A methionine, flanked by aspartates on the same helix, sits in the binding site considered here on AcpK, a bacterial acyl carrier protein of polyketide biosynthesis. The binder is an antibody Fv. All the structures and binding outcomes below are computed, and none has been measured in an assay.

The target sequence is: MTVDDIRSLIEQAVRQVVPGIGERRIDASDSLEALGADSMDRADIVMDVLAGMQLRVPLVETFGPRDIGELATRLHALSGQSAQRRG

The starting design is: VH: QVQLQQSGAEVKKPGESLKISCEASGYDLTFLSIGWVRQMPGKGLEWMGIIYLDYLFSRYSPPFQGQVTITADRSITTAYLEWSSLKASDTAMYYCARGVGTFPYITFDPWGQGTLVTVSS VL: DIQMTQSPDSLAVSLGERATINCESSQTLLSSYNGKNYLAWYQQKPGQPPKLLISWASTRASGVPDRFSGSGSGTSFTLTISSLQAEDVAVYYCQQSKRRPITFGQGTRLEIK

Co-folded model of the target and the binder:
């Protein structure tokens, strides 16, 4: 799964979770806050993306990125570090 | 086929702590989430919160935020519901249930058998 | 918070007759994103845990008899039991999952007349 694939998952989750986003263009430089997501919406978005990536990491490891591009890069890096998919 | 087994009934006094458990077993427990639901005597169902075991992430319904703690032990696929100081008004049946979907887009299937907690002086 | 209100609070229906339970939400449960309604129905028989009957407003869960059906969209939903059987004596709950926190209706108690 590429960084661009992960960006697409993030955009899909934003459109599902954030009220009123509609057809607004979503750029890699957008923050989730600027798109109207509060901190609870951010957690919902990231959990949805992690599920779509089949990536099993503690949510706290996804904190820090300031925009969608940084988030996609972080999640890509986490997916490359994780060999574990099943308990 | 996931199965949920809860710990046994409890009789407690106000001020005591309590931790009840919900153990999941069965086929494919990846992305397991466990919700907790309270049912006070003769009353309806109240969602208390949910935990995603893989994410170590929990979410609470506002009335329960700060009133209980939901935790998990991933190594034994078990979720816990904990009170630091029980009140008589905590007397209820407590169910755990597996979440299907991604929060908040959750239905609950299956449910545990319930844990009756009685708090009286 | 999305409030869920069921009606009636209780009803008694003769064996073989139709039972209808209504659920209304204070906000729409229809997602403009995917066109689906985030509404589920549960059955709780006396002394038992709840059991999922219907998801997505109208999709029966595995093992649920055809006499159970769900309908409705937006803010108004209905659970119908087309031909009531003795084992259907229970309390029925609707549940929304459109927005946090997850909330249930107050329940509708169904009895045999």
């Amino acid at each position: 799964m590429t960084v661009d694939d992960i960006r697409s998952l993030i955009e899909q989750a934003v459109r599902q979770v954030v009220p009123g986003i509609g057809e607004r263009r979503i750029d890699a430089s957008d923050s989730l806050e600027a798109l109207g997501a509060d901190s609870m919406d951010r957690a919902d978005i990231v959990m949805d993306v992690l599920a779509g990536m089949q990536l099993r990491v503690p949510l706290v490891e996804t904190f820090g990125p300031r925009d969608i591009g940084e988030l996609a890069t972080r999640l890509h890096a986490l997916s490359g570090q994780s060999a574990q998919r099943r308990g | 086929q996931v199965q949920l087994q809860q710990s046994g009934a409890e009789v407690k006094k106000p001020g005591e702590s309590l931790k009840i458990s919900c153990e999941a077993s069965g086929y494919d427990l990846t992305f397991l989430s466990i919700g907790w639901v309270r049912q006070m005597p003769g009353k309806g169902l109240e969602w208390m919160g949910i935990i995603y075991l893989d994410y170590l992430f929990s979410r609470y319904s506002p009335p329960f935020q700060g009133q209980v703690t939901i935790t998990a032990d991933r190594s034994i696929t078990t979720a816990y519901l904990e009170w630091s100081s029980l009140k008589a008004s905590d007397t209820a049946m407590y169910y755990c249930a597996r979440g299907v979907g991604t929060f908040p887009y959750i239905t609950f299937d299956p449910w545990g058998q319930g844990t009756l907690v009685t708090v009286s002086s | 918070d999305i409030q869920m209100t069921q009606s009636p609070d209780s009803l008694a229906v003769s064996l073989g007759e139709r039972a209808t339970i209504n659920c209304e939400s204070s906000q729409t449960l229809l997602s403009s994103y995917n066109g689906k309604n985030y509404l589920a129905w549960y059955q709780q028989k006396p002394g038992q845990p709840p059991k999922l009957l219907i998801s997505w407003a109208s999709t029966r869960a595995s093992g649920v008899p055809d006499r159970f059906s769900g309908s409705g969209s937006g803010t108004s939903f209905t659970l119908t039991i087309s031909s009531l059987q003795a084992e259907d004596v229970a309390v029925y709950y609707c549940q929304q999952s459109k927005r946090r926190p997850i909330t249930f209706g107050q329940g509708t108690r169904l009895e045999i007349k």

Binder residues carry HC or LC for the heavy or light chain, and residues without a prefix belong to the target. Numbering runs sequentially along each chain and follows no antibody scheme.

At the start, HC Y52, HC Y55 and HC F57 gather around that methionine, M47. HC R59 and LC R100 form salt bridges to nearby aspartates, HC D54 pairs with R56, and LC Y33 rests against R15 and Q16. Each mutant is made from and compared with the baseline, the best design so far.

HC T102->K, in CDR-H3, leaves predicted binding about the same. The threonine lies against M47 and D48, whereas the lysine hydrogen-bonds to Q54 in a shifted pose. Contacts with D44 appear while others disappear, including that of HC Y52 with M47. The exchanges seem to cancel, and the threonine stays.

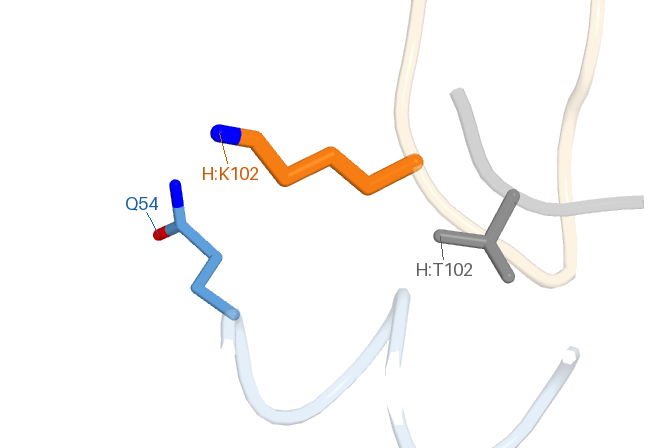
HC T102->K beside Q54, with the old binder laid onto the new pose; close-ups show the old side chain in gray, the new one in orange and target residues in blue. Only one of the repeated predictions is pictured each time, with dashes for its possible hydrogen bonds; the text follows the consensus of the predictions, so the two can differ.

HC L56->Y, in CDR-H2, is predicted to be harmless but no help. Both side chains lean on P58, so the larger ring finds no new partner, and the baseline stands.

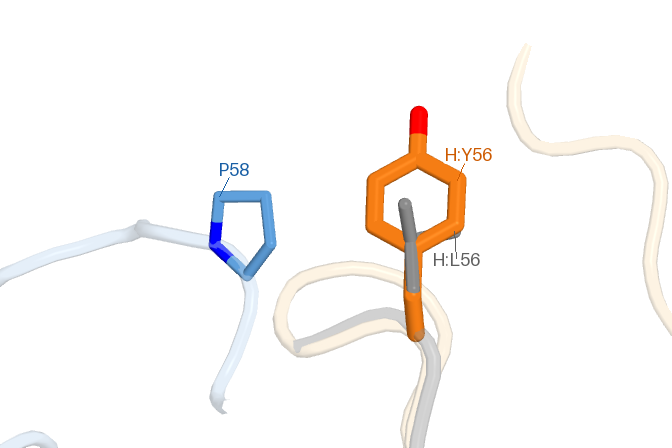
HC L56->Y next to target P58.

HC Y55->E, one position earlier, is predicted to impair binding severely. The tyrosine covers M47 and L50, hydrogen-bonds to the backbone of A51, and pairs its own backbone with that of L59. The glutamate mutant cannot be placed reliably on the target and is dropped. A charged group is probably a poor substitute for a ring on this nonpolar patch.

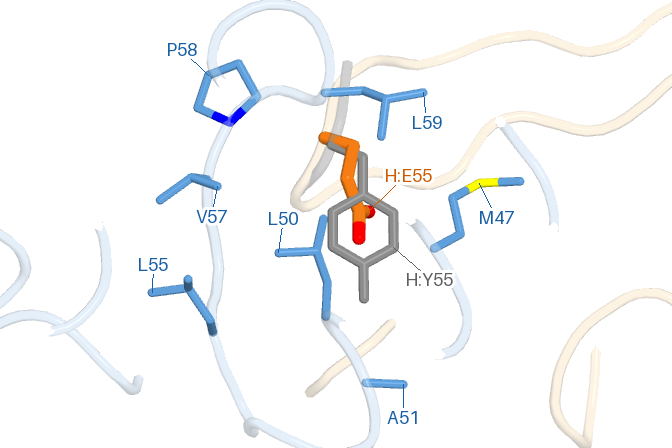
HC Y55->E laid onto the earlier design's pose, among target residues including M47, L50, A51 and L59.

HC G99->N, in CDR-H3, comes out ahead in the prediction and becomes the baseline. Neither residue keeps a steady hold on the target, but the pose shifts. HC F103 gains contact with L9, and HC F57 and HC R59 settle against D44. Meanwhile HC T30 leaves R56, HC L56 leaves P58, and HC Y55 loses its backbone bond to L59. The benefit appears indirect, perhaps because replacing a flexible glycine changes the shape the loop prefers.

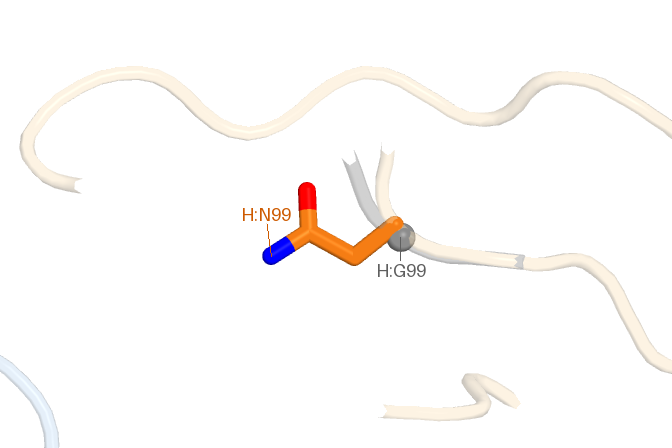
HC G99->N, with the old binder laid onto the new pose and no target residue near enough to draw.

With HC D54->E, in CDR-H2, the modelled interface is about as good as before. Either acid forms a salt bridge with R56, and the longer glutamate also lies against it. The charge pairing seems to tolerate both lengths, and the aspartate is retained.

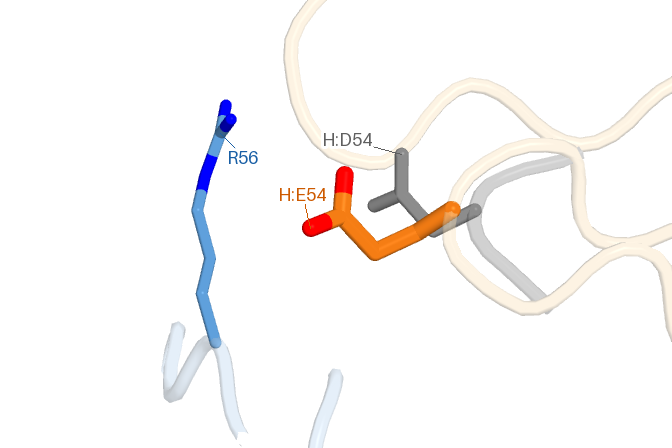
HC D54->E beside target R56.

The LC R99->Y mutant, altered in CDR-L3, is expected to be a weaker binder and is set aside. The arginine's hydrogen bond to the backbone of R15 gives way to tyrosine contact with G22 and a hydrogen bond to E23. LC K98 also gains a salt bridge to E23, and LC R100 engages Q16 further. These contacts do not explain the decline, which shows that new interactions need not add up to a better design.

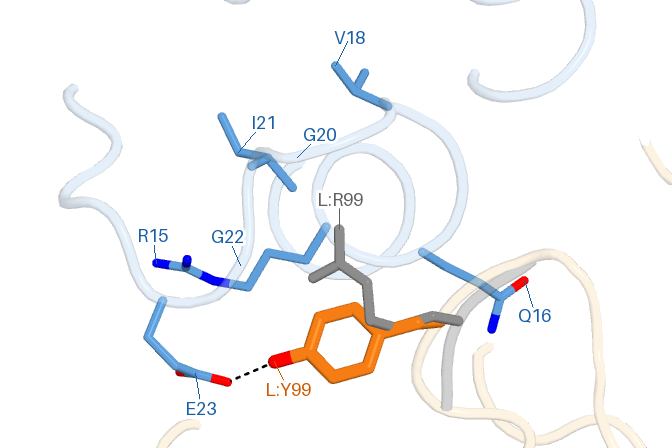
LC R99->Y near target residues including R15, Q16, G22 and E23.

HC F103->E, in CDR-H3, is predicted to be very harmful. In the baseline, the phenyl ring nestles against L9, Q12, A13 and D48, spanning two helices. With glutamate, no dependable binding pose emerges. The likely cost is twofold, since nonpolar packing is removed and a negative charge arrives near D48. The phenylalanine stays.

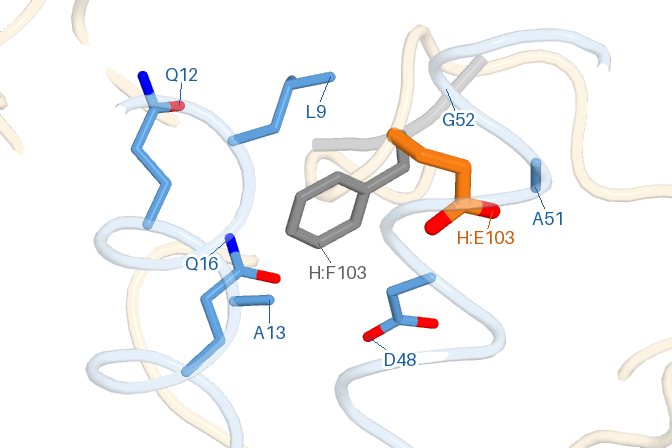
HC F103->E among target residues including L9, Q12, A13 and D48.

With LC R100->I, in CDR-L3, the modelled interface deteriorates. The baseline arginine forms salt bridges with D44 and D48, and its backbone hydrogen-bonds to that of Q16. Isoleucine only rests against Q16. A new bond from HC R59 to the backbone of D44 apparently cannot make up for the lost charge pairing, and the mutation is not kept.

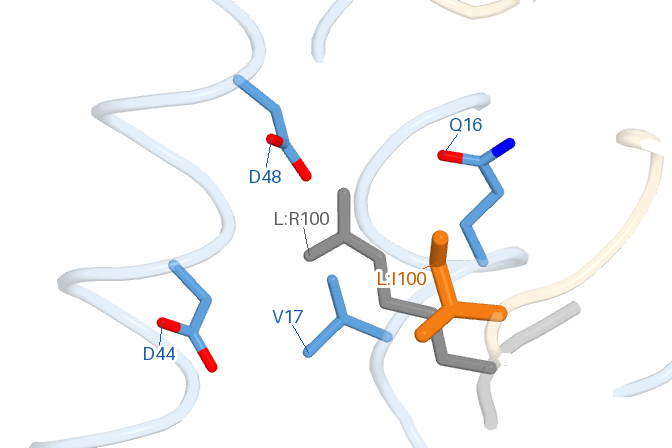
LC R100->I with target Q16, V17, D44 and D48.

LC R99->L comes out level in the prediction, leaving the baseline in place. Leucine gives up the hydrogen bond to the R15 backbone and touches Q16 instead. That bond therefore looks dispensable, and the earlier setback with tyrosine more likely reflects the ring's bulk or placement than the missing arginine.

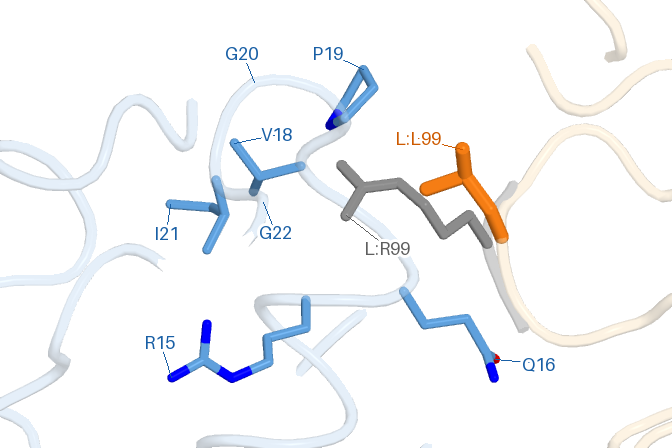
LC R99->L beside target R15, Q16 and the stretch from V18 to G22.

LC Y38->D, in CDR-L1, is predicted to impair binding and is discarded. The tyrosine only grazes Q12 and Q16, and the aspartate makes no lasting contact. So small a loss hardly explains the result; the ring may also support neighbouring binder loops, or an acid may be unwelcome here.

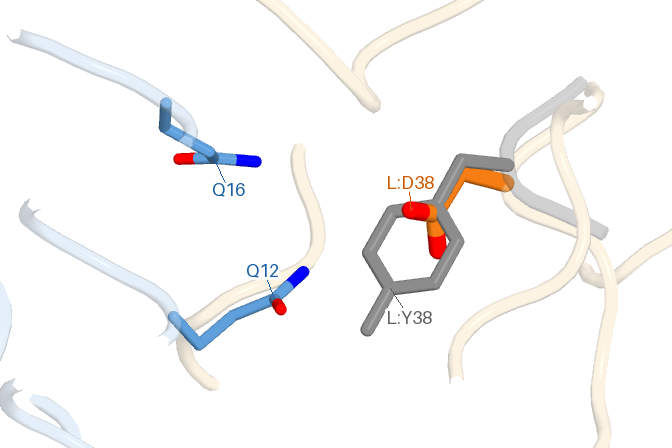
LC Y38->D with target Q12 and Q16.

HC F103->W comes out behind in the prediction. Tryptophan still meets Q12, A13 and D48 and adds a hydrogen bond to the D48 backbone, but it loses L9, while LC Y33 loses a hydrogen bond to E11. Together with the glutamate mutant, this suggests that the spot suits a nonpolar ring of phenylalanine's size, which the baseline keeps.

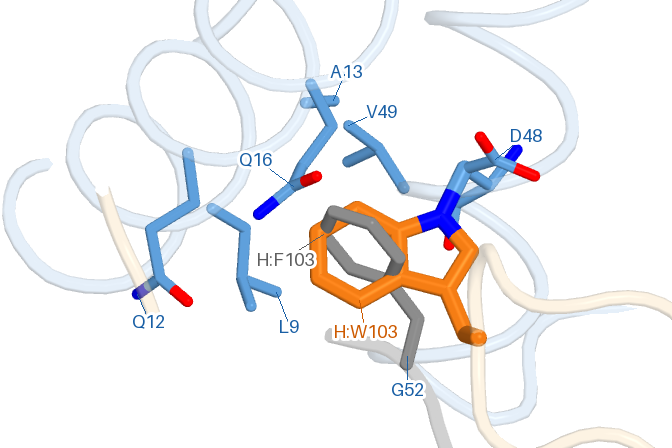
HC F103->W among target residues including L9, Q12, A13, D48 and G52.

HC Y55->V is predicted to be harmful. In the current pose, the tyrosine spans M47 and L59 and hydrogen-bonds to the backbone of V57. Valine keeps only M47, and HC F57 loses its own contact with that methionine, although HC R59 picks up D41 and HC F103 picks up G52. Nonpolar character alone seems insufficient without the tyrosine's reach and hydrogen bonding, so the tyrosine remains.

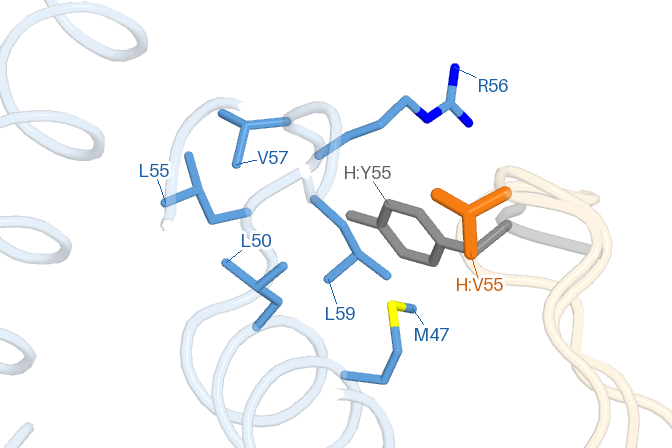
HC Y55->V near target residues including M47, V57 and L59.

HC S33->W, in CDR-H1, is predicted to improve binding. The serine has no stable contact with the target, whereas tryptophan reaches D48 and A51 with no contacts lost elsewhere. The large ring probably fills space left open beside the helix. This mutation joins HC G99->N in the baseline.

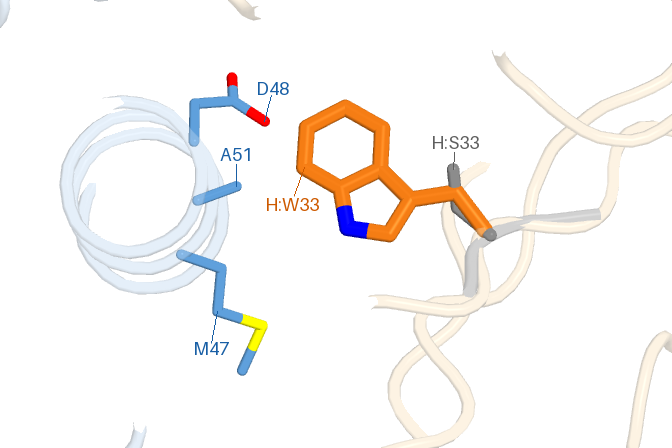
HC S33->W with target M47, D48 and A51.

LC S97->V, in CDR-L3, makes no appreciable difference to predicted binding and is not carried forward. The serine brushes Q16, and the valine hydrogen-bonds to it through the binder's backbone. The new side chain itself seems to contribute little.

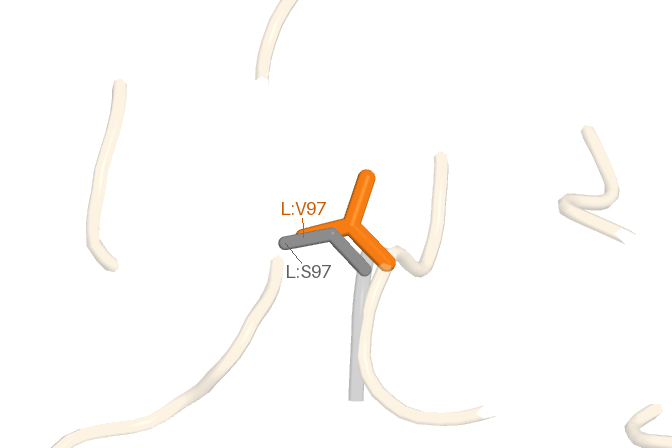
LC S97->V, with no target residue close enough to be shown.

The HC R59->Y mutant, altered in CDR-H2, is expected to be a much weaker binder. The arginine forms salt bridges with D41 and D44, lies along M40 and D44, and hydrogen-bonds to the M40 backbone. With tyrosine, the complex has no convincing arrangement. A neutral ring presumably cannot replace a positive charge against this acidic helix, and the arginine is kept.

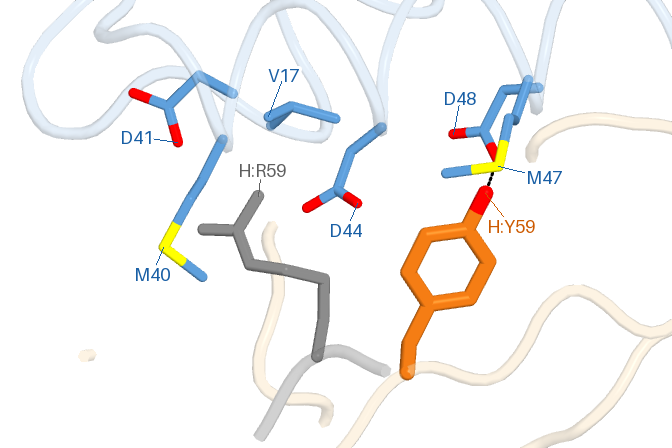
HC R59->Y among target residues including M40, D41 and D44.

LC R100->D falls far behind in the prediction and is rejected. The baseline arginine touches Q16 and V17, keeps its backbone bond to Q16, and pairs with D44 and D48. The aspartate mutant yields no trustworthy pose. Isoleucine removes the positive charge, while aspartate reverses it, so repulsion from the target's acids plausibly explains the larger penalty.

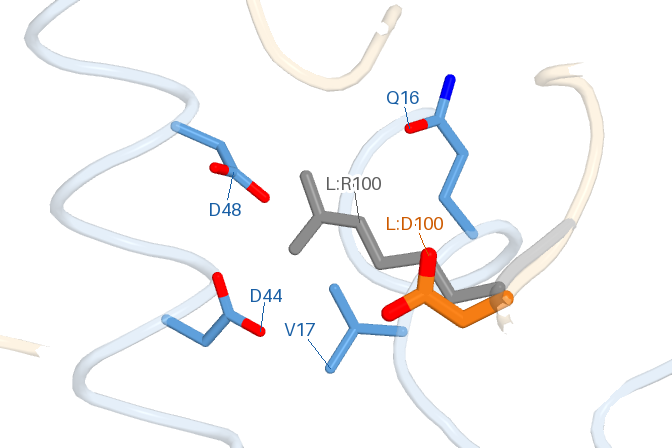
LC R100->D laid onto the earlier design's pose, with target Q16, V17, D44 and D48.

The best design overall carries HC G99->N and HC S33->W. It comes out far ahead of the starting design in the prediction, and its interface is modelled with confidence.

Its sequence is: VH: QVQLQQSGAEVKKPGESLKISCEASGYDLTFLWIGWVRQMPGKGLEWMGIIYLDYLFSRYSPPFQGQVTITADRSITTAYLEWSSLKASDTAMYYCARNVGTFPYITFDPWGQGTLVTVSS VL: DIQMTQSPDSLAVSLGERATINCESSQTLLSSYNGKNYLAWYQQKPGQPPKLLISWASTRASGVPDRFSGSGSGTSFTLTISSLQAEDVAVYYCQQSKRRPITFGQGTRLEIK

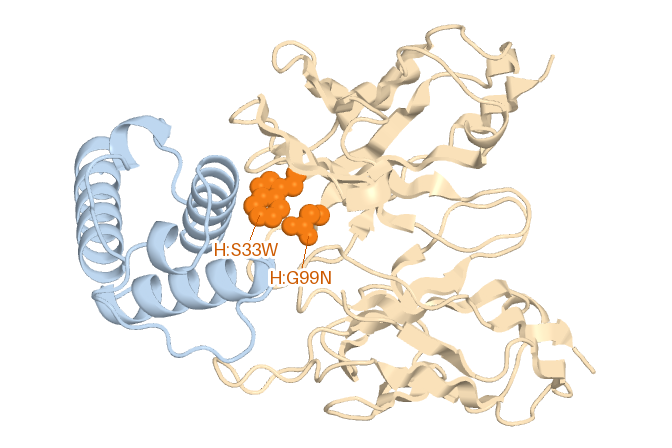
The whole final complex, with the target in pale blue, the binder in pale orange and the side chains from HC G99->N and HC S33->W as orange spheres.

Against AcpK, the predictions favor positive charge facing the acidic helix, with HC R59 pairing with D41 and D44, and LC R100 with D44 and D48. They also favor well-fitted aromatic rings around those charges: tyrosine at HC 55 over M47 and L59, phenylalanine at HC 103 against L9 and A13, and tryptophan at HC 33 against D48 and A51. Asparagine is preferred to glycine at HC 99, apparently for its effect on the pose, and tyrosine is preferred to aspartate at LC 38.

There is more latitude at HC 54, where either acid pairs with R56, and the mutations tried at HC 56, HC 102 and LC 97 change little. LC 99 accepts leucine but fares worse with tyrosine. The changes most disfavored are an acid at HC 55, HC 103 or LC 100 and a tyrosine in place of HC R59. Shrinking HC Y55 to valine, enlarging HC F103 to tryptophan or neutralizing LC R100 with isoleucine also weakens predicted binding, so both size and charge need to match the local surface.